# Tuning a minibinder against an archaeal O-methyltransferase

The surface this binder covers is mostly helical and rich in tyrosines and aliphatic side chains, with a few charged residues and some neighboring strands. It belongs to an O-methyltransferase from a Candidatus Bathyarchaeota archaeon, and the sequence here may be just one domain of that protein. The binder is an 88-residue miniprotein that meets it with two helices.

Target sequence: MLNEKYQWDEIIGEALNNSLKLNIPSIRIEDAYVIYSVAYLTALKFGRLIAVDAGAGVGFSTIWMAKALYESGVEGKIYAIEREALRFRRLEDLVNKYYLNNLITPINGDALECIKGVGEELNLVFIDIDKEHYFDFFNEVKDKVIDGGVILAHNVKHHYGTVDAFLNEISKKNWKTIVVPTEEGVSISTKISDAR

Starting binder: MRSPVKELMERLFEAVKEERRERRRRRDDDGDDDDDDDDDDFDLFIQVMLILVKVLKVVLGIDDEEELQELLRMALRMKREFEREEGR

Predicted starting complex, target first:
């Protein structure tokens, strides 16, 4: 192991421990590998990564995205949106403790409202909010995602809330969508130009 | 310049190795004969490879079956090397 600015295994471990202590569901390790892989390849594809983690919790998924951004060597930023005060405090503390502010901008608030204030074009979005809001959040964010950019959504196998409406809409001609069959399911959607 | 896909495969392989070390550390400390996830190290590696194939098709638009099969062969070679290092 070479000297790295960040000890990613330690940071990931602390984020996971925070989830366990607070009894908060986190993504599974196989979901983290999907998020990491997509973030890394997207960063290299565009030569930068401007991403949103909607429903960031205590930061476990956010840290995997930040690891990908850092290791890709490109410029970028991850907006980590979390509405719950206790979860957000742990996310913010983690970012401050490990000096991650250059990679991660934590935002305390409702994702549907916070996303309206993000003015940058996005090339990656991860959706892990209340399932009742997947469809509405997609409609708020879809035009902020550049051509070739990617939307990920967690827990899409369970047909709760507006997940089916979201999947139906993001499976239309403007997107190429697959579902990775992890236990809870992660959808991957790449925005394509309107070809007709 | 190094292939971004090869670099990603190497980084995922390191992540899987660290997860396997962490699981073994927990089993050794526990002294428990219940090893219901020791064969899952193999399953986790296969899962990572399947993830990579799907990610490549969607994110990079790689539809060439020969390219995908070559990447899979490379991943299996790396896995065999990992198993030799651990199996002594």
């Amino acid at each position: 192991m070479l000297n790295e600015k960040y000890q990613w295994d330690e940071i990931i471990g602390e984020a996971l421990n925070n989830s366990l202590k607070l009894n908060i569901p986190s993504i599974r390790i196989e979901d983290a590998y999907v998020i990491y892989s997509v973030a890394y390849l997207t960063a290299l594809k565009f030569g930068r990564l401007i991403a949103v983690d909607a429903g960031a919790g205590v930061g476990f998924s956010t840290i995997w995205m930040a690891k990908a951004l850092y290791e890709s060597g490109v410029e970028g930023k991850i907006y980590a949106i979390e509405r719950e005060a206790l979860r957000f405090r742990r996310l913010e503390d983690l970012v401050n403790k490990y000096y991650l502010n250059n990679l991660i901008t934590p935002i305390n608030g409702d994702a549907l409202e916070c996303i309206k204030g993000v003015g940058e074009e996005l090339n990656l979005v991860f959706i892990d909010i209340d399932k009742e809001h997947y469809f509405d959040f997609f409609n708020e964010v879809k035009d902020k995602v550049i051509d070739g950019g990617v939307i990920l959504a967690h827990n899409v196998k369970h047909h709760y809330g507006t997940v089916d409406a979201f999947l139906n809409e993001i499976s239309k001609k403007n997107w190429k969508t697959i579902v990775v069959p992890t236990e809870e399911g992660v959808s991957i959607s790449t925005k394509i130009s309107d070809a007709r | 310049m190094r292939s971004p896909v090869k670099e990603l495969m190497e980084r995922l392989f390191e992540a899987v190795k660290e997860e396997r070390r962490e699981r073994r550390r927990r089993r050794d400390d526990d002294g428990d004969d219940d090893d219901d996830d020791d064969d899952d190290d193999f399953d986790l590696f296969i899962q990572v490879m399947l993830i990579l194939v799907k990610v490549l098709k969607v994110v990079l638009g790689i539809d060439d079956e020969e390219e995908l099969q070559e990447l899979l062969r490379m991943a299996l070679r790396m896995k065999r090397e990992f198993e030799r290092e651990e199996g002594r």

All the structures and binding effects below come from computational prediction, not from measurement. Each mutant is built on the working design, meaning the best one so far, and is compared with it.

## 1. D40E

The D40E variant is predicted to gain affinity for the target. Position 40 is in the binder's helix 2, and neither aspartate nor glutamate makes a steady target contact there. The new contact appears elsewhere, with binder Leu60 settling against target Leu41.

Glutamate generally suits a helix better than aspartate, so the benefit may be indirect, but the contacts don't establish that. D40E goes into the working design.

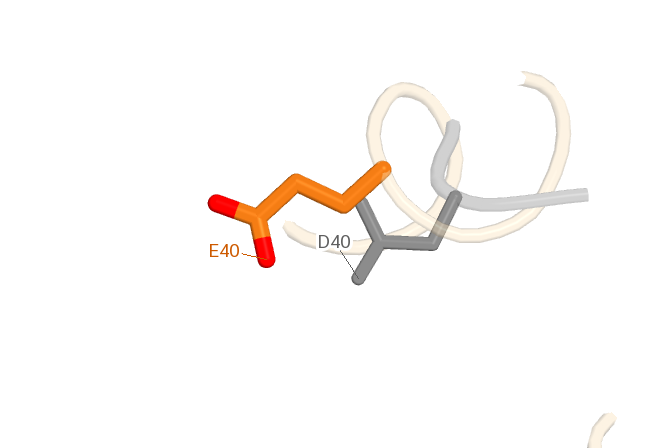
Close-up of D40E with the old side chain in gray and the new one in orange; target residues, blue in these close-ups, are too distant to be drawn here. Throughout, dashed lines are the polar contacts of just the one model drawn; the text goes by what most predictions agree on, which may be fewer bonds.

## 2. R11V

For the binder in complex with the target, R11V is modelled as a strongly affinity-reducing change. Arg11, in helix 1, lies against target Tyr36 and Tyr40 and forms a salt bridge with target Glu71. With valine, the binder has no reliable predicted placement.

Arginine offers both a long stem for aromatic rings to rest on and a positive tip. Valine has neither the reach nor the charge, which probably explains the loss. Arg11 stays.

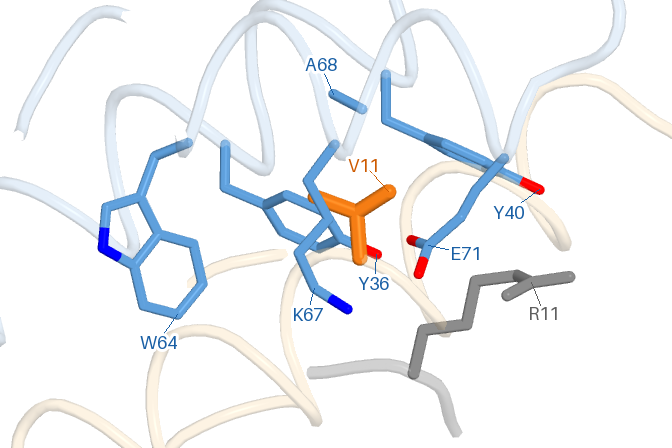
R11V laid onto the earlier design's pose, with target Tyr36, Tyr40, Trp64, Lys67, Ala68 and Glu71.

## 3. L12V

L12V leaves the design a weaker binder in the prediction. Leu12, the next residue along helix 1, touches both Tyr33 and Tyr36 on the target. Valine holds on to Tyr36 but loses Tyr33.

Both side chains are hydrophobic, so the likely issue is shape: valine is a carbon smaller and seems unable to span the two rings. The working design keeps leucine.

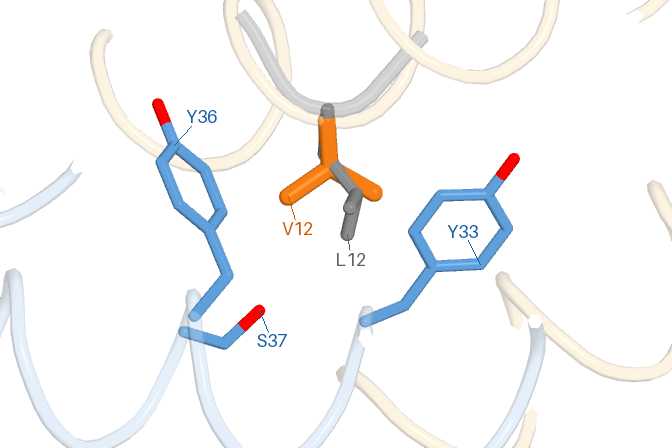
L12V beside target Tyr33, Tyr36 and Ser37.

## 4. L8A

The computed affinity with L8A trails far behind that of the working design. Leu8 in helix 1 nestles among target Tyr36, Ser37, Tyr40 and Leu41, and the alanine mutant cannot be positioned with confidence.

A lone methyl group would leave most of that largely nonpolar hollow empty, which suggests that Leu8 is an anchor. The mutation is dropped.

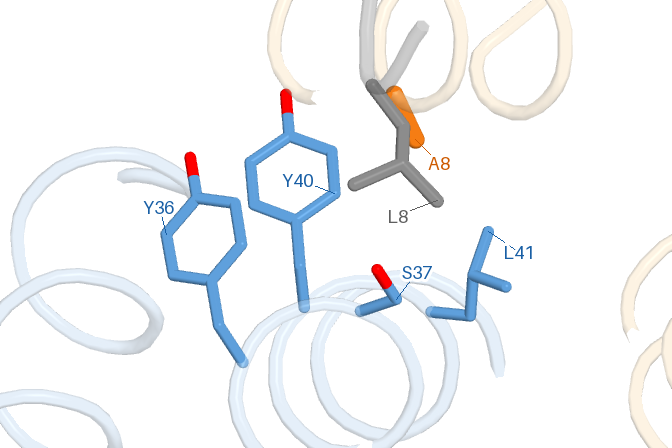
L8A among target Tyr36, Ser37, Tyr40 and Leu41.

## 5. V16L+K54E

With V16L+K54E, predicted binding suffers. In helix 1, Leu16 rests on target Tyr33 just as Val16 does. In helix 2, Lys54 lies across target Ile178, Val180 and Pro181, whereas glutamate only grazes Ile178. Other contacts disappear too: binder Pro4 with target Leu44, binder Ala15 with target Trp64, and binder Glu19 with target Ile29.

Lysine's hydrocarbon stem plausibly covers that nonpolar patch better than a shorter, acidic side chain can. Still, the mutations arrive together, so neither can be blamed alone. Neither is kept.

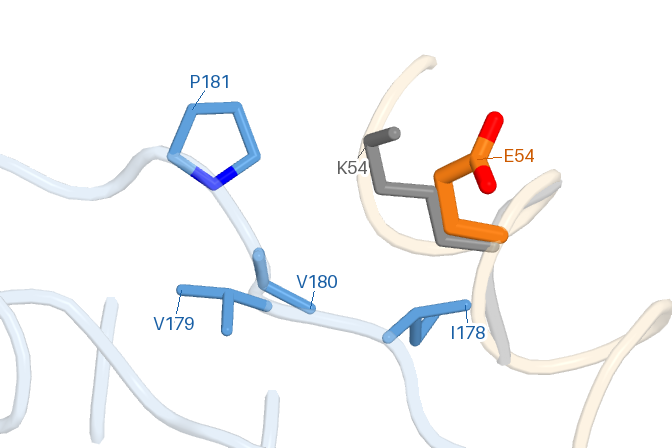
K54E near target Ile178, Val179, Val180 and Pro181.

## 6. L12F+A15V

The L12F+A15V variant is expected to lose a great deal of affinity. Both positions are in helix 1, where Leu12 contacts target Tyr33 and Tyr36, and Ala15 contacts target Trp64. The double mutant yields no trustworthy complex to inspect.

Phenylalanine may be too bulky to fit against the tyrosines, or valine's branch next to the backbone may sit poorly in the helix. This mutant can't separate those possibilities, and the working design is unchanged.

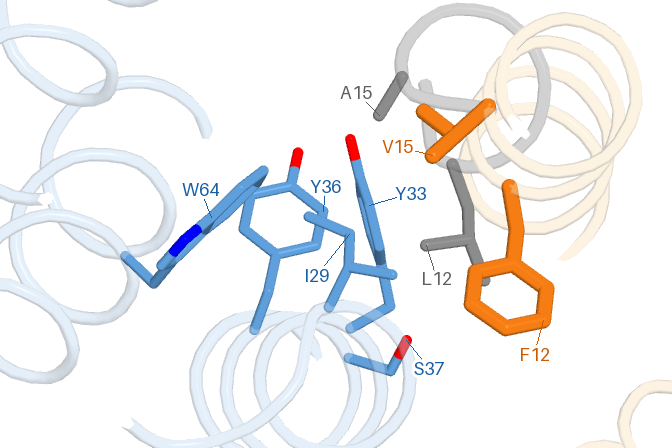
L12F+A15V with target Ile29, Tyr33, Tyr36, Ser37 and Trp64.

## 7. E7F+K57A

In the modelled complex, E7F+K57A is a severely affinity-reducing change. Glu7 in helix 1 only brushes target Tyr40, while Lys57 in helix 2 makes a backbone hydrogen bond with target Lys176. How the mutant would dock is uncertain.

Those contacts don't readily explain so large a loss, since the Glu7 contact is marginal and alanine need not break a backbone hydrogen bond. Either mutation, or both, could be responsible, and both are discarded.

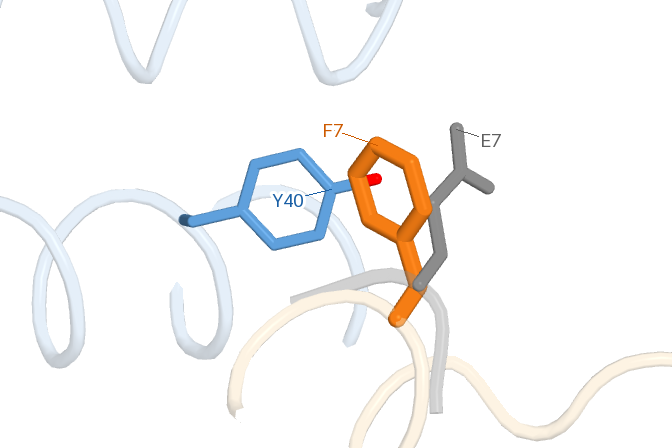
E7F next to target Tyr40.

## 8. L52A

L52A is predicted to leave the design a much weaker binder. Leu52 in helix 2 makes only glancing contact with target Ser37, and alanine makes no steady target contact at all.

Losing so faint a touch hardly accounts for the result. One possibility is that Leu52 supports the binder's own core and holds the interface helices in position. Little contact with the target does not make a residue expendable, and Leu52 stays.

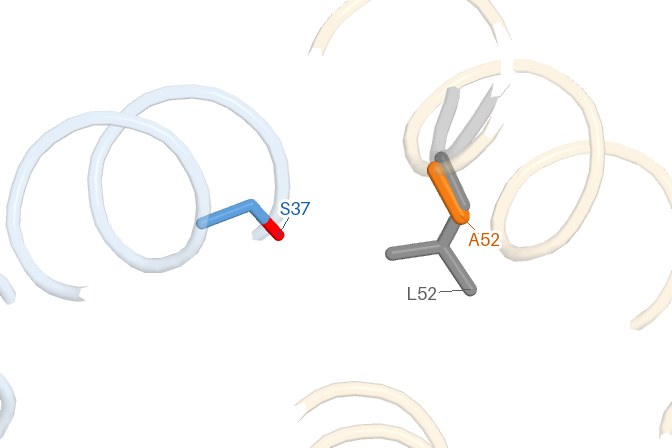
L52A near target Ser37.

## 9. E7L

The predicted affinity with E7L falls short of the working design's. Leucine skims target Tyr40 just as lightly as glutamate does, so the extra hydrophobicity buys no real packing. Meanwhile, binder Glu19 loses target Ile29 and binder Leu60 loses target Leu41.

Neither hydrophobic replacement at position 7 appears in an improved design. Perhaps this rim position is exposed enough to prefer a polar residue, though the distant losses have no obvious cause. Glu7 is retained.

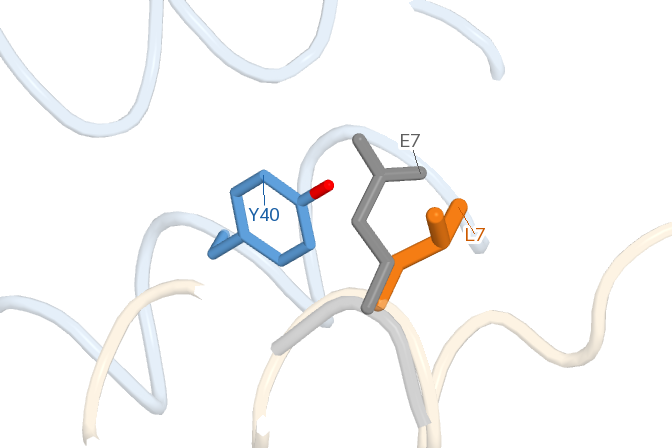
E7L next to target Tyr40.

## 10. L8M

With L8M, computed binding suffers badly. Leucine's contacts with target Tyr36, Ser37, Tyr40 and Leu41 give way to a complex that can't be modelled with confidence, as happens with alanine.

Methionine is hydrophobic and about the size of leucine, but it is unbranched and more flexible. Taken together, the two substitutions suggest that the hollow needs leucine's particular shape as well as its bulk. The working design keeps Leu8.

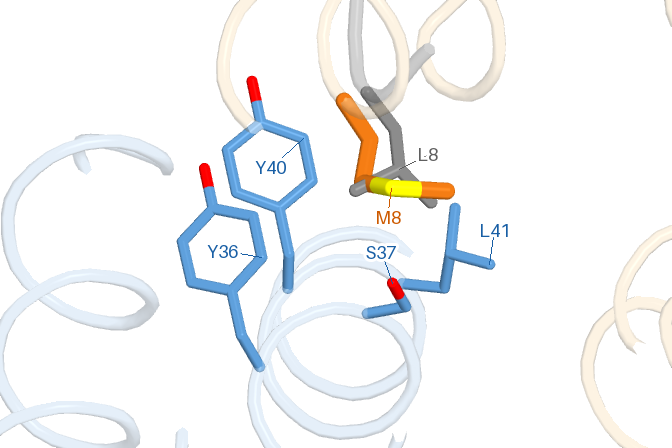
L8M among target Tyr36, Ser37, Tyr40 and Leu41.

## 11. V55E

The V55E variant is predicted to lose affinity by a wide margin. Val55 in helix 2 sits against target Ser37 and Val38, and with glutamate no dependable binding arrangement emerges.

The surroundings are mostly nonpolar, with target Leu41, Ile178 and Ile188 nearby. A carboxylate here would probably have to shed water without finding a positive partner in return. V55E is not carried forward.

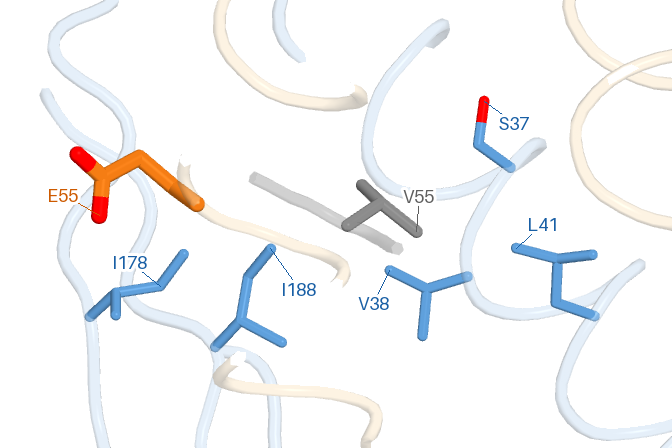
V55E laid onto the earlier design's pose, with target Ser37, Val38, Leu41, Ile178 and Ile188.

## 12. A15L+Q47R

For the complex as modelled, A15L+Q47R is an affinity-enhancing change. In helix 1, Ala15 reaches only target Trp64. Leucine keeps that contact, extends to target Tyr33 and Tyr36, and makes a backbone hydrogen bond with Tyr33. In helix 2, Gln47 scarcely meets target Glu30, whereas arginine forms a salt bridge with it.

Both make chemical sense, one filling space among aromatic rings and the other pairing opposite charges, but their shares of the gain are unknown. Leucine's fit does suggest that bulk at position 15 is not, by itself, the trouble with L12F+A15V. Both mutations join D40E in the working design.

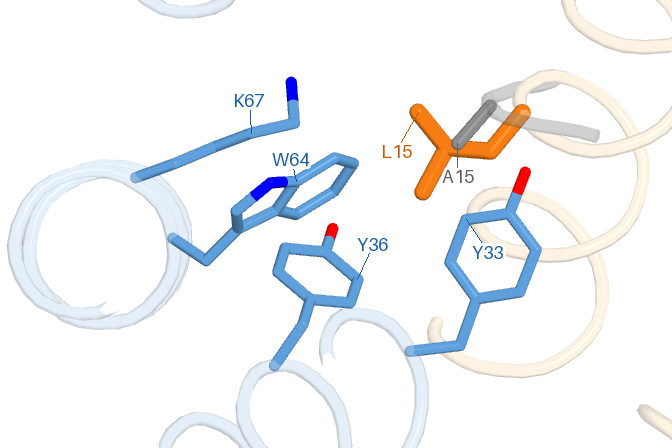
A15L with target Tyr33, Tyr36, Trp64 and Lys67.

## 13. P4A+L8R

P4A+L8R leaves the design a far weaker binder by prediction. Pro4, near the start of helix 1, rests on target Leu44, and Leu8 fills the hollow lined by target Tyr36, Ser37, Tyr40 and Leu41. The mutant has no well-defined position on the target.

Arginine is the natural suspect, since it puts a charge where even alanine and methionine fare poorly. P4A is never tested alone, however, so its effect is unresolved. Both are dropped.

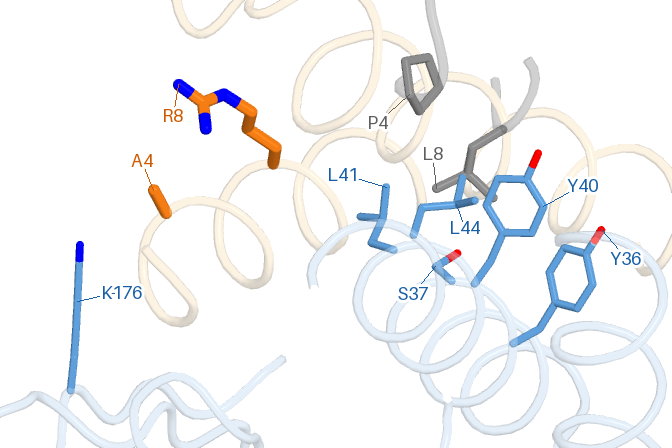
P4A+L8R laid onto the earlier design's pose, with target Tyr36, Ser37, Tyr40, Leu41, Leu44 and Lys176.

## 14. L56F

The affinity expected with L56F trails that of the working design. Leu56 in helix 2 is only just in touch with target Leu41, and phenylalanine makes fuller contact with it.

The interface contacts therefore don't explain the loss. The larger ring might strain the binder's own packing, but that is a guess. More contact does not guarantee a better design, and Leu56 stays.

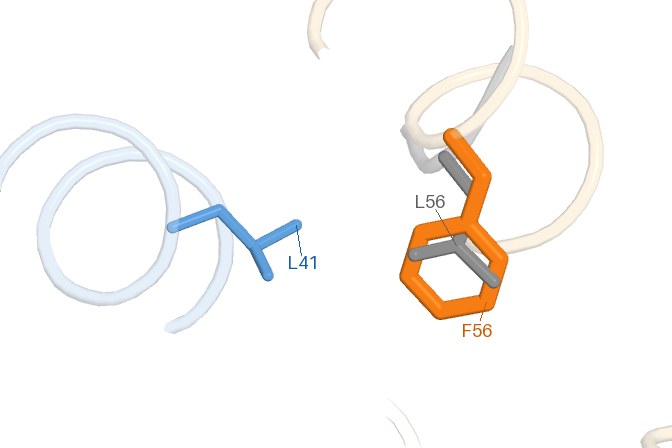
L56F beside target Leu41.

## 15. E22R

With E22R, predicted binding is essentially unaffected. Position 22 is in helix 1, and neither glutamate nor arginine engages the target steadily.

Reversing the charge presumably matters little because there is no partner within reach, unlike at position 47, which faces target Glu30. The working design keeps Glu22.

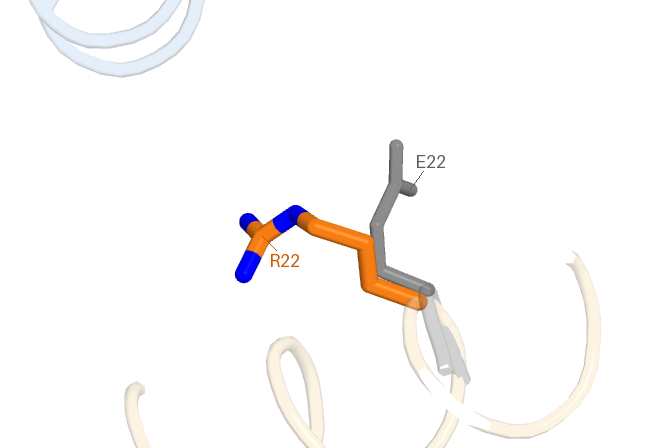
Close-up of E22R, with no target residue near enough to be drawn.

## 16. V55I

The V55I variant is computed to gain affinity. Valine contacts target Ser37 and Val38. Isoleucine keeps Val38 and trades Ser37 for target Val34 and Ile188. Some nearby contacts are lost along the way: binder Ile51 with target Val34, binder Lys54 with target Ile178, and binder Leu60 with target Leu41.

Isoleucine preserves valine's branching and adds a carbon, apparently enough to bridge the target's helix and strand. That fits the V55E result, as both point to a site that prefers hydrocarbon to charge. V55I is kept.

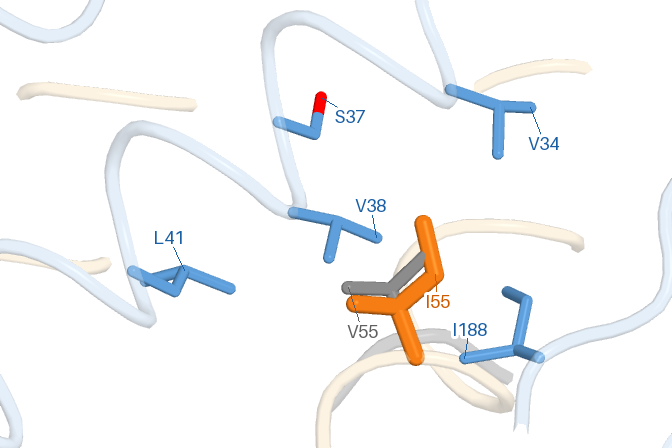
V55I with target Val34, Ser37, Val38, Leu41 and Ile188.

## The resulting design

The best design overall is D40E+A15L+Q47R+V55I. It is predicted to bind far better than the starting sequence, and its interface is modelled with confidence.

Final binder: MRSPVKELMERLFELVKEERRERRRRRDDDGDDDDDDDDEDFDLFIRVMLILVKILKVVLGIDDEEELQELLRMALRMKREFEREEGR

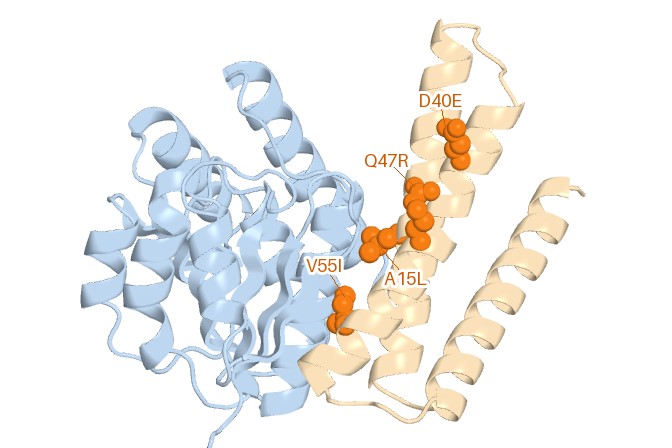
The whole final complex, with the target in pale blue, the binder in pale orange and the side chains that differ from the start as orange spheres.

## What this target wants

On binder helix 1, the predictions favor closely fitted side chains against the target's aromatic patch. That means leucine at 8 in the hollow by Tyr36 and Tyr40, leucine at 12 across Tyr33 and Tyr36, and arginine at 11 to reach Glu71. Leucine at 15, against target Trp64 and the tyrosines, is favored together with arginine at 47, opposite target Glu30.

On helix 2, they favor isoleucine at 55, facing target Val34, Val38 and Ile188. The best model also has binder Lys54 lying over target Val180 and Pro181, and backbone hydrogen bonds from binder residues 57, 58 and 59 to target Lys176, Thr190 and Lys45, respectively. Glutamate at 40 and leucine at 52 are preferred despite little or no direct contact.

The predictions argue against shrinking binder positions 8, 11, 12 or 52, treating methionine as a stand-in for Leu8, or burying a charge at 55. They also discourage adding hydrophobicity at 7 or an aromatic ring at 56 simply because the target is close by.